# A two-helix minibinder on a DUF6924 protein

The surface this binder covers combines a short helix, a neighboring stretch of strand and several loops rich in acidic residues. It belongs to a DUF6924 domain-containing protein from Actinomycetes, and the sequence shown may be one domain of that protein.

Target: MLDADETVPLVRTDFSDDAWATTCAQVALPRHFSEGDIRIATVEPADNAAYAGLTAAHLVTLVPADAEYAILLVADNATTESAEHHVLVVDLDDDDLDNRGRSFRATPSAIPEIETNLSLANVDWEHFADSAGDDGVVRPMLAEMTPGSVPPAAD

Starting binder: REEEEREDEFELIFRYFERLFKRVYEKRMKKFEEEGGGDEEKMEKFMRRFMRARRRFYRKIGGLR

In silico complex, binder last:
Amino acid sequence: MLDADETVPLVRTDFSDDAWATTCAQVALPRHFSEGDIRIATVEPADNAAYAGLTAAHLVTLVPADAEYAILLVADNATTESAEHHVLVVDLDDDDLDNRGRSFRATPSAIPEIETNLSLANVDWEHFADSAGDDGVVRPMLAEMTPGSVPPAAD
Amino acid sequence: REEEEREDEFELIFRYFERLFKRVYEKRMKKFEEEGGGDEEKMEKFMRRFMRARRRFYRKIGGLR
């Protein structure tokens, strides 16, 4: 059973290697977009071997009825095998059970915006799901500024 | 130095989220008014999710200090 009181769970289902630690760090990293635009996801790692190999559909059944989060994140085998460590974003829609359990993949860099806006009910699911690239992965639309990144001098 | 930069980053994150909360709330209130205050159940669900998300954010940001 997943925790009802935590922030959005990032659930580990692939235990075949150590990509998990990198994935967690990337999801938790404050992301710098335009000047003064720094976003962070409210996410909690769920690293329990009992979740190994579970599907998103199964994980949804483990969400308590009184859970406070609106989405679930899954680091699965596809996360491990991808260079970008993209994670599965799972809808926990309580209003339309036909929508509950639907999913898309997103890079860790996109998670702060996705988590925040879906948690606040600011946008519809389709806002992000329809923005996926040709490979089905949702990425930030704005260029990310890394803190140590300095553009070449314009001489 | 590092603590000073962390305080600046904290302030920027805090300000971003405060602006976001205000924008989301105002947008939803405007939509509710344009619909004649029609769907009170939908509004109540929004307020519950909004307040939960806002509470989770403050809990998370409190851990960054």

The 65-residue binder lays two helices across this surface. Helix 1 runs from target I38 and R39 toward L120 and N122, while helix 2 passes target S119, L120, T42 and E68. All structures here are computed, and so is every verdict on whether a mutation strengthens, weakens or maintains binding.

Each round mutates the template, meaning the best design so far, and is compared with it. Mutated positions always belong to the binder.

## The target's short helix and strand

Round 1 makes A53→L in helix 2, where the alanine rests against target S119 and L120. The mutation is predicted to destabilize the complex and is dropped. No reliable bound arrangement emerges, so crowding by the branched leucine is only a guess.

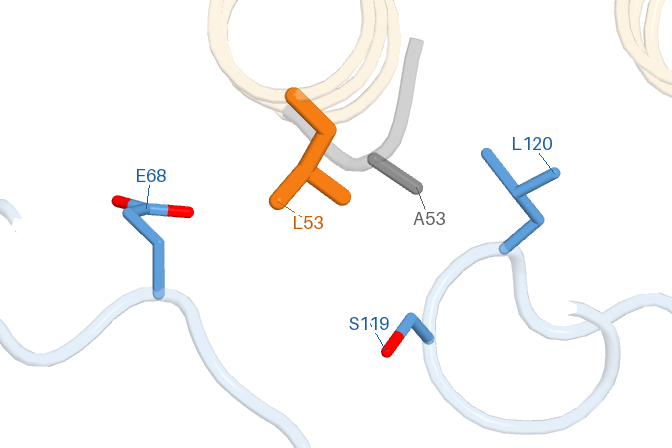
A53→L near target E68, S119 and L120, with the old side chain in gray, the new one in orange and target residues in blue. Only one of the repeated predictions is pictured each time, with dashes for its possible hydrogen bonds; only those that persist from model to model count as bonds in the text.

Round 2 tries F57→L, one turn along, replacing a ring that only grazes target T42. The modelled interface deteriorates, and the template stays. Leucine packs against target T42 and L120, but binder K45 loses target D95, and binder R49 loses target L118 and A121. The local gain may come at the cost of how the rest of helix 2 sits.

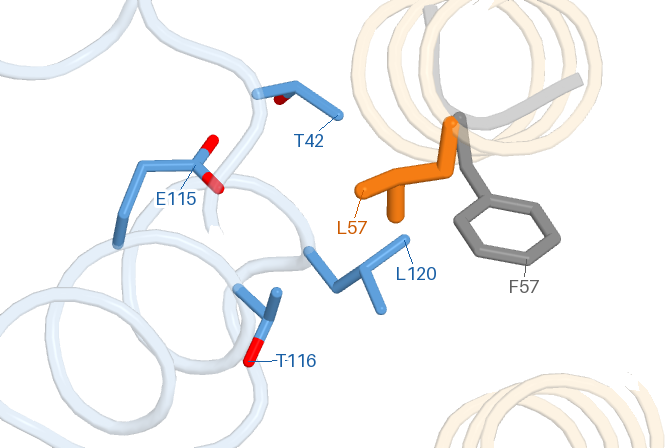
F57→L beside target T42, E115, T116 and L120.

Round 3 turns to helix 1 with Y16→S. The tyrosine lies against target D37 and R39 and hydrogen-bonds to R39. This mutation is predicted to stabilize the complex greatly, and it enters the template. Serine keeps a hydrogen bond to R39 and adds one to the backbone of target I38. Binder F17 and L20 now pack against target R39, and binder R19 forms a salt bridge with target D37. The bulky ring probably held the helix away from the strand, whereas a small hydroxyl side chain lets it settle.

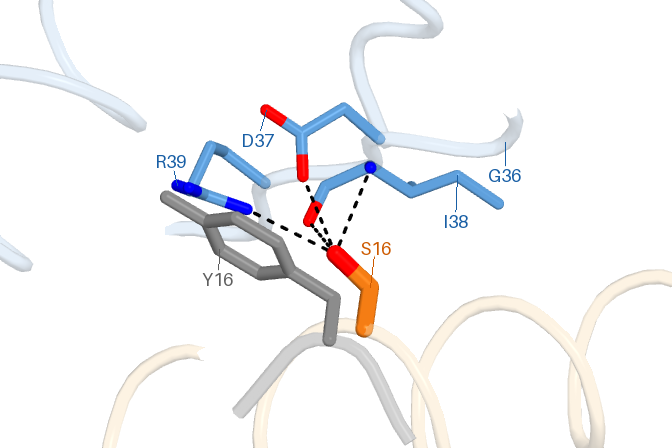
Y16→S beside target G36, D37, I38 and R39.

Round 4 combines E9→Y + A53→K. The glutamate hydrogen-bonds to target H32, and the alanine touches target S119 and L120. The pair is predicted to be harmless but no improvement, so neither is kept. Tyrosine retains the H32 bond and packs against target P30. Lysine reaches target T42 with a hydrogen bond and E115 with a salt bridge. Position 53 can evidently hold a longer residue in this setting, perhaps because a flexible chain can extend toward polar partners.

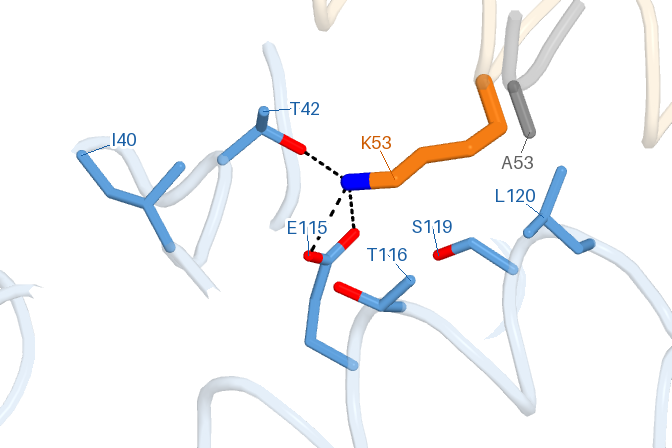
A53→K among target I40, T42, E115, T116, S119 and L120.

## The flanks of the site

Round 5 makes V24→S, where valine packs against target L120 and N122. The modelled interface deteriorates sharply, and valine stays. Serine hydrogen-bonds to N122, but the packing disappears and binder K27 loses one hydrogen bond to N122. The new bond seems a poor exchange for valine's bulk.

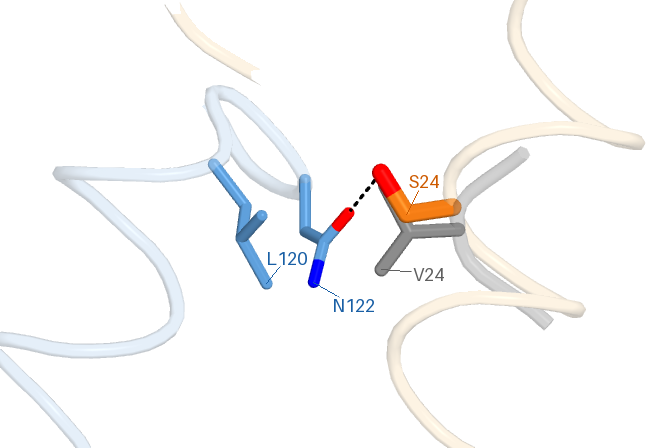
V24→S beside target L120 and N122.

In round 6, I13→T + R52→Q replaces an isoleucine touching target P30 and I38 and an arginine lying against target E68. The modelled interface holds steady, and the template is unchanged. Threonine keeps I38 but not P30, and glutamine still lies against E68. Threonine branches at the beta carbon, as isoleucine does, which may preserve the fit.

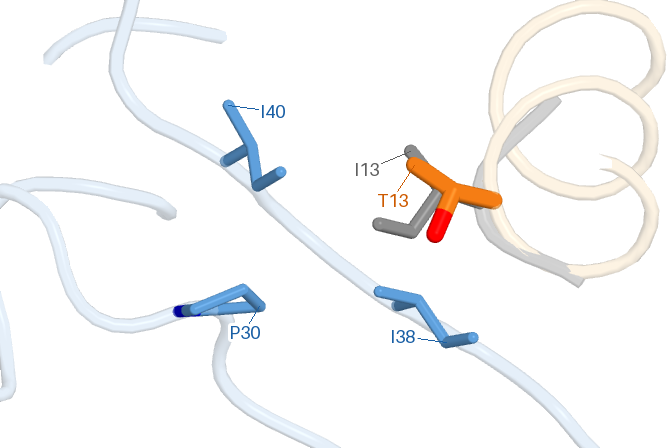
I13→T near target P30, I38 and I40.

Round 7 tests F57→Q, with the phenylalanine making only glancing contact with target I40 and T42. The mutation is predicted to be helpful and is carried forward. Glutamine packs against T42 and hydrogen-bonds to the backbone of I40. Taken with the leucine of round 2, this suggests that the spot suits a polar group able to pair with the target's backbone.

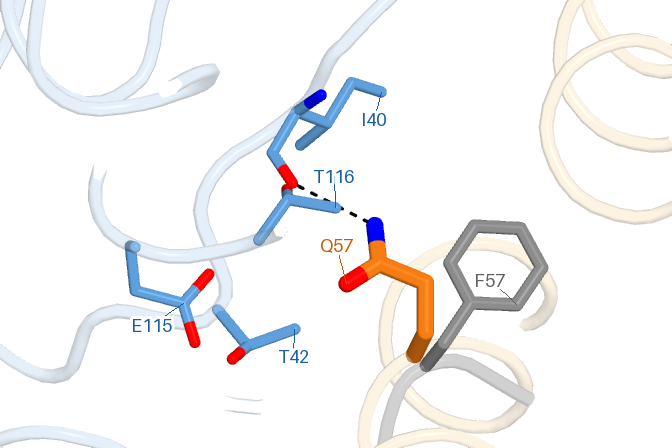
F57→Q beside target I40, T42, E115 and T116.

Round 8 brings R28→K + R56→L. In this template R28 has no lasting target contact. R56 has many, including packing against target T7, hydrogen bonds to T42, S119 and the E68 backbone, and a salt bridge with E115. The modelled interface improves, and both mutations join the template.

K28 hydrogen-bonds to the backbone of target A121 and packs against N122, while L56 touches only target E6. Binder Q57 shifts its hydrogen bond from the backbone of target I40 to that of T116. Neither mutation is tested alone, so the credit cannot be assigned, but an extensive polar network clearly can be given up in a design with better predicted binding.

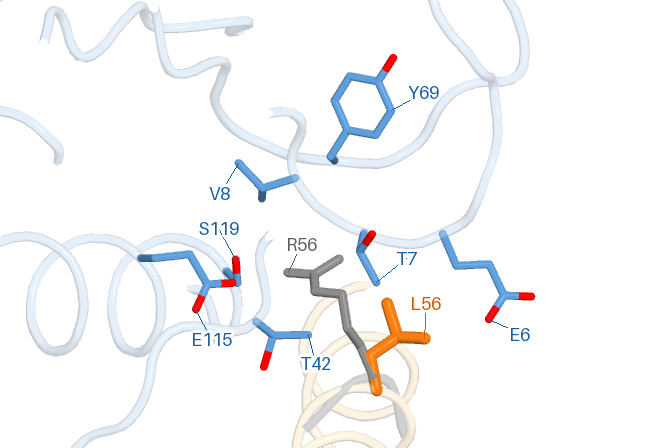
R56→L near target E6, T7, V8, T42, Y69, E115 and S119.

## Around target T42 and the acidic loops

Round 9 pairs A53→V + K60→E. The alanine sits on target S119 and L120, and the lysine lies across target I40 and T42. Together they are predicted to be very harmful, and both are discarded. Valine keeps alanine's partners, but glutamate loses T42, and binder F17 and F46 lose target T116 and A121, respectively. A negative charge may be unwelcome on this acidic target, although valine could share the blame.

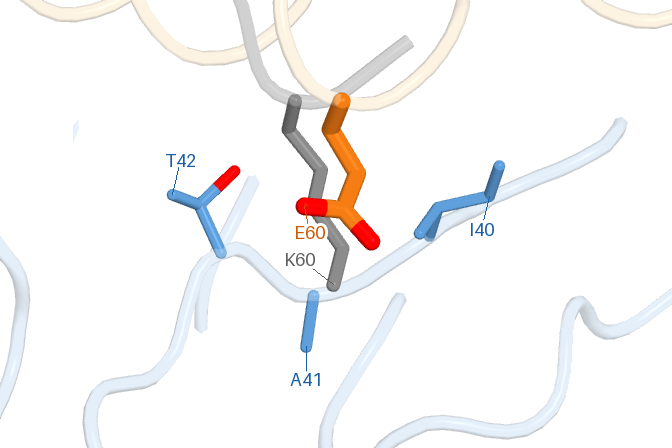
K60→E beside target I40, A41 and T42.

Round 10 makes E34→A + R59→A. E34 has no regular partner on the target, while R59 forms a salt bridge with target E6. The change is predicted to be harmless, with no gain, and is not adopted. Neither alanine holds a target contact. The lost salt bridge probably contributes little, as is common for charge pairs exposed to water.

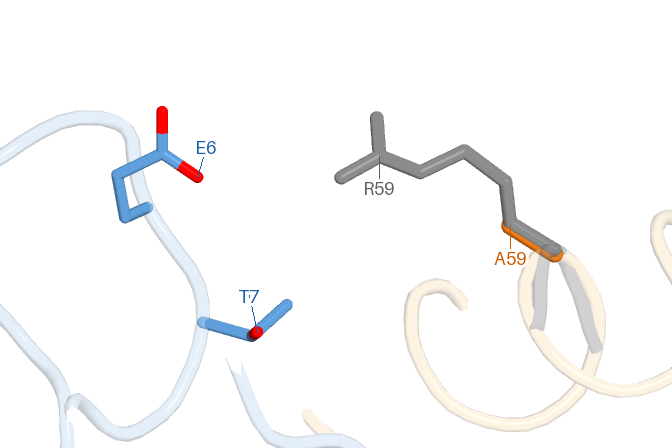
R59→A near target E6 and T7.

Round 11 tests K60→M at the lysine spanning target I40 and T42. The modelled interface is essentially as good as before, and lysine stays. Methionine packs against the same residues, which suggests that the long chain matters more here than the positive charge.

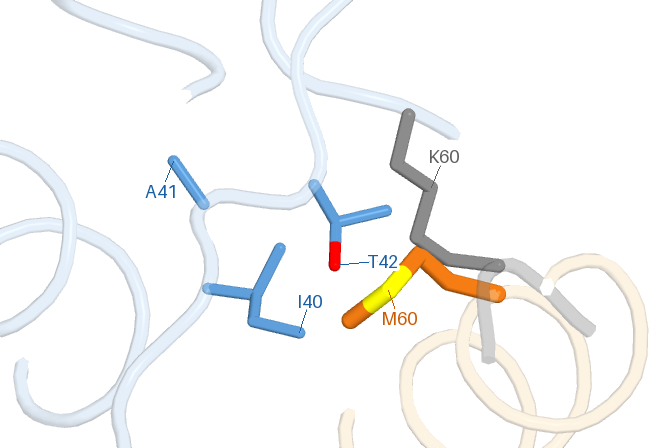
K60→M beside target I40, A41 and T42.

Round 12 combines L20→F + K60→E. The leucine contacts target R39 and L120, and the lysine target I40 and T42. The pair is predicted to destabilize the complex severely and is not kept. Phenylalanine adds contacts with target T116 and N117, but binder S16 loses its hydrogen bond to target R39, and glutamate again loses T42. K60→E is shared with round 9, making it a suspect, though the larger ring may also disturb helix 1.

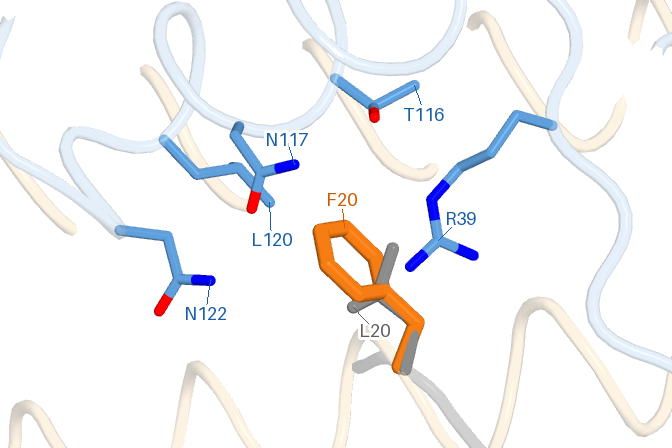
L20→F among target R39, T116, N117, L120 and N122.

## From target L120 to the strand edge

Round 13 introduces F46→W + A53→V, at residues that rest on target A121 and on target S119 and L120, respectively. The modelled interface deteriorates, leaving the template as it is. Tryptophan trades the A121 packing for a hydrogen bond to the L120 backbone. Valine keeps alanine's partners, but binder F17 and Q57 both lose target T116. Either larger side chain could be shifting the binder.

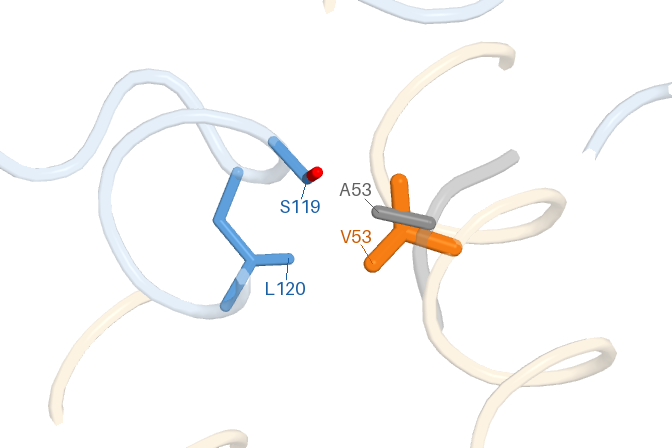
A53→V, paired with F46→W, beside target S119 and L120.

Round 14 makes I13→W, where isoleucine packs against target P30 and I38. The mutation is predicted to be strongly harmful and is dropped. Tryptophan touches target H32, I38 and I40, yet binder S16 loses its bond to target R39 and binder F17 loses target T116. The large ring may wedge helix 1 out of position.

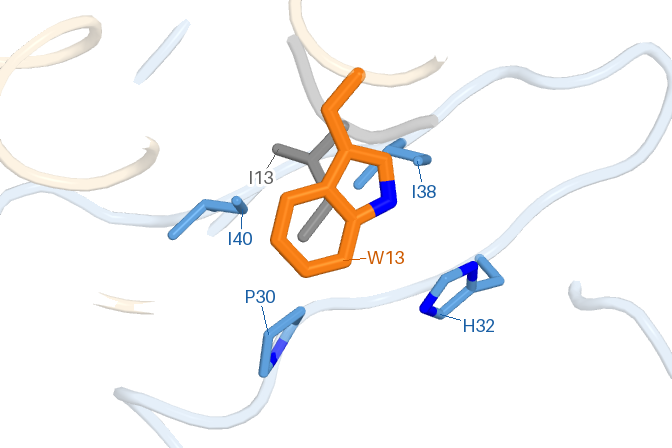
I13→W among target P30, H32, I38 and I40.

Round 15 tries V24→T, with valine now packing against target N122. The mutation is predicted to leave the stability of the complex about the same, so valine remains. Threonine hydrogen-bonds to N122, as serine did in round 5, but also keeps the packing. The likely requirement is valine's branched shape, which threonine shares and serine lacks.

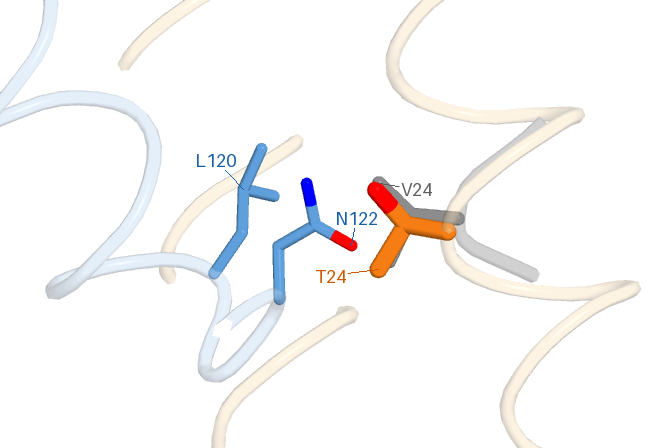
V24→T beside target L120 and N122.

Round 16 pairs F14→M + A53→V. F14 makes no consistent target contact, and A53 touches target S119 and L120. The pair is predicted to be harmful, and neither is retained. Methionine also stays clear of the target, and valine keeps alanine's partners, but binder F46 loses target A121 and binder R49 its bond to the target L118 backbone. Every design with valine at 53 has fared worse, suggesting that branching fits poorly there, although an effect of M14 on the binder's fold cannot be excluded.

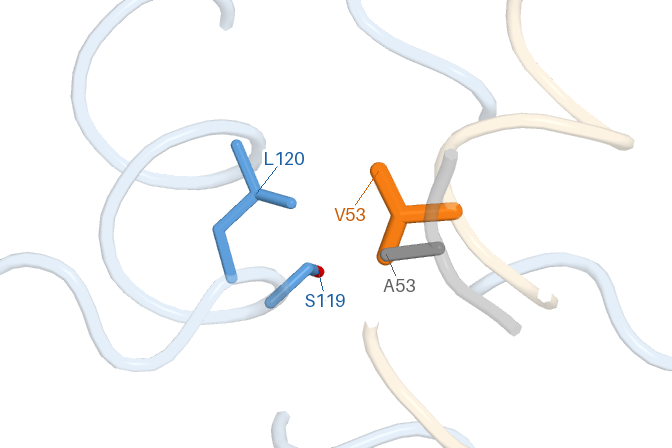
A53→V, paired with F14→M, beside target S119 and L120.

Round 17 makes I13→L, swapping the residue on target P30 and I38 for its isomer. The modelled interface deteriorates badly, and isoleucine stays. Leucine contacts target I38 and I40, while binder Q57 loses target T116 and binder R49 loses target A121. With threonine tolerated and tryptophan not, beta branching appears to matter more here than hydrophobicity.

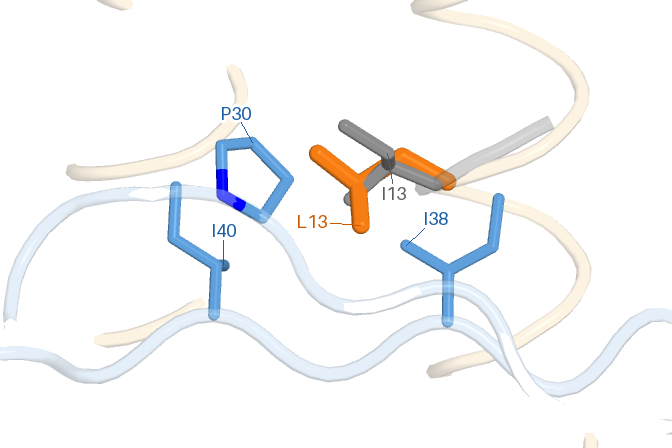
I13→L near target P30, I38 and I40.

Round 18 tests R19→Y, where arginine now hydrogen-bonds to the backbone of target G36. The mutation is predicted to destabilize the complex substantially and is not kept. Tyrosine finds no stable partner, and binder R52 loses its salt bridge with target E68. Arginine's reach and charge probably suit a backbone site flanked by target E35 and D37.

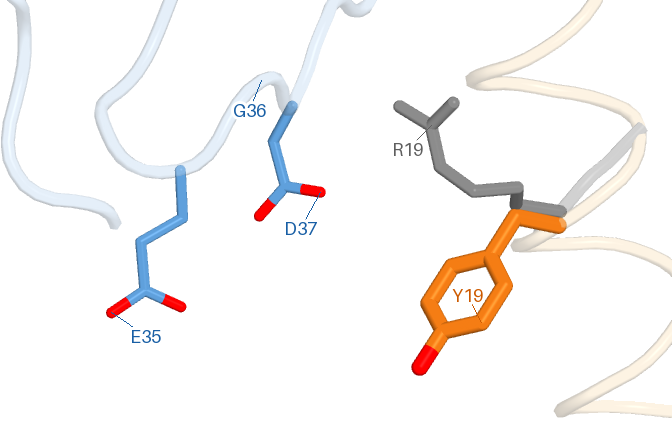
R19→Y near target E35, G36 and D37.

## What this surface asks of a binder

The best design is the template from round 8. It carries Y16→S + R28→K + R56→L + F57→Q and is predicted to bind far better than the starting design.

Final binder: REEEEREDEFELIFRSFERLFKRVYEKKMKKFEEEGGGDEEKMEKFMRRFMRARRLQYRKIGGLR

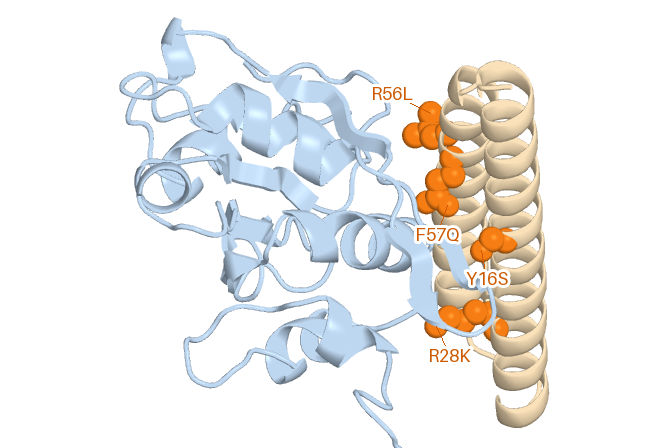
The whole final complex, with the target in pale blue, the binder in pale orange and side chains that differ from the start as orange spheres.

Along the target's strand, the predictions favor a small hydrogen-bonding residue at binder position 16, a beta-branched residue at 13 and arginine at 19. Around target L120, A121 and N122, the best model keeps the nonpolar binder residues L20, F21, F46 and F50, with valine at 24, where threonine also serves. Binder K27, K28 and R49 add hydrogen bonds to the target's backbone.

On helix 2, the predictions favor alanine at 53, glutamine at 57 and a long chain such as lysine or methionine at 60. Leucine at 56 is supported only together with lysine at 28.

They disfavor tyrosine at 16 or 19, leucine or tryptophan at 13, serine at 24 and leucine at 53 or 57. Valine at 53 and glutamate at 60 also look best avoided, though both appear only in paired mutations.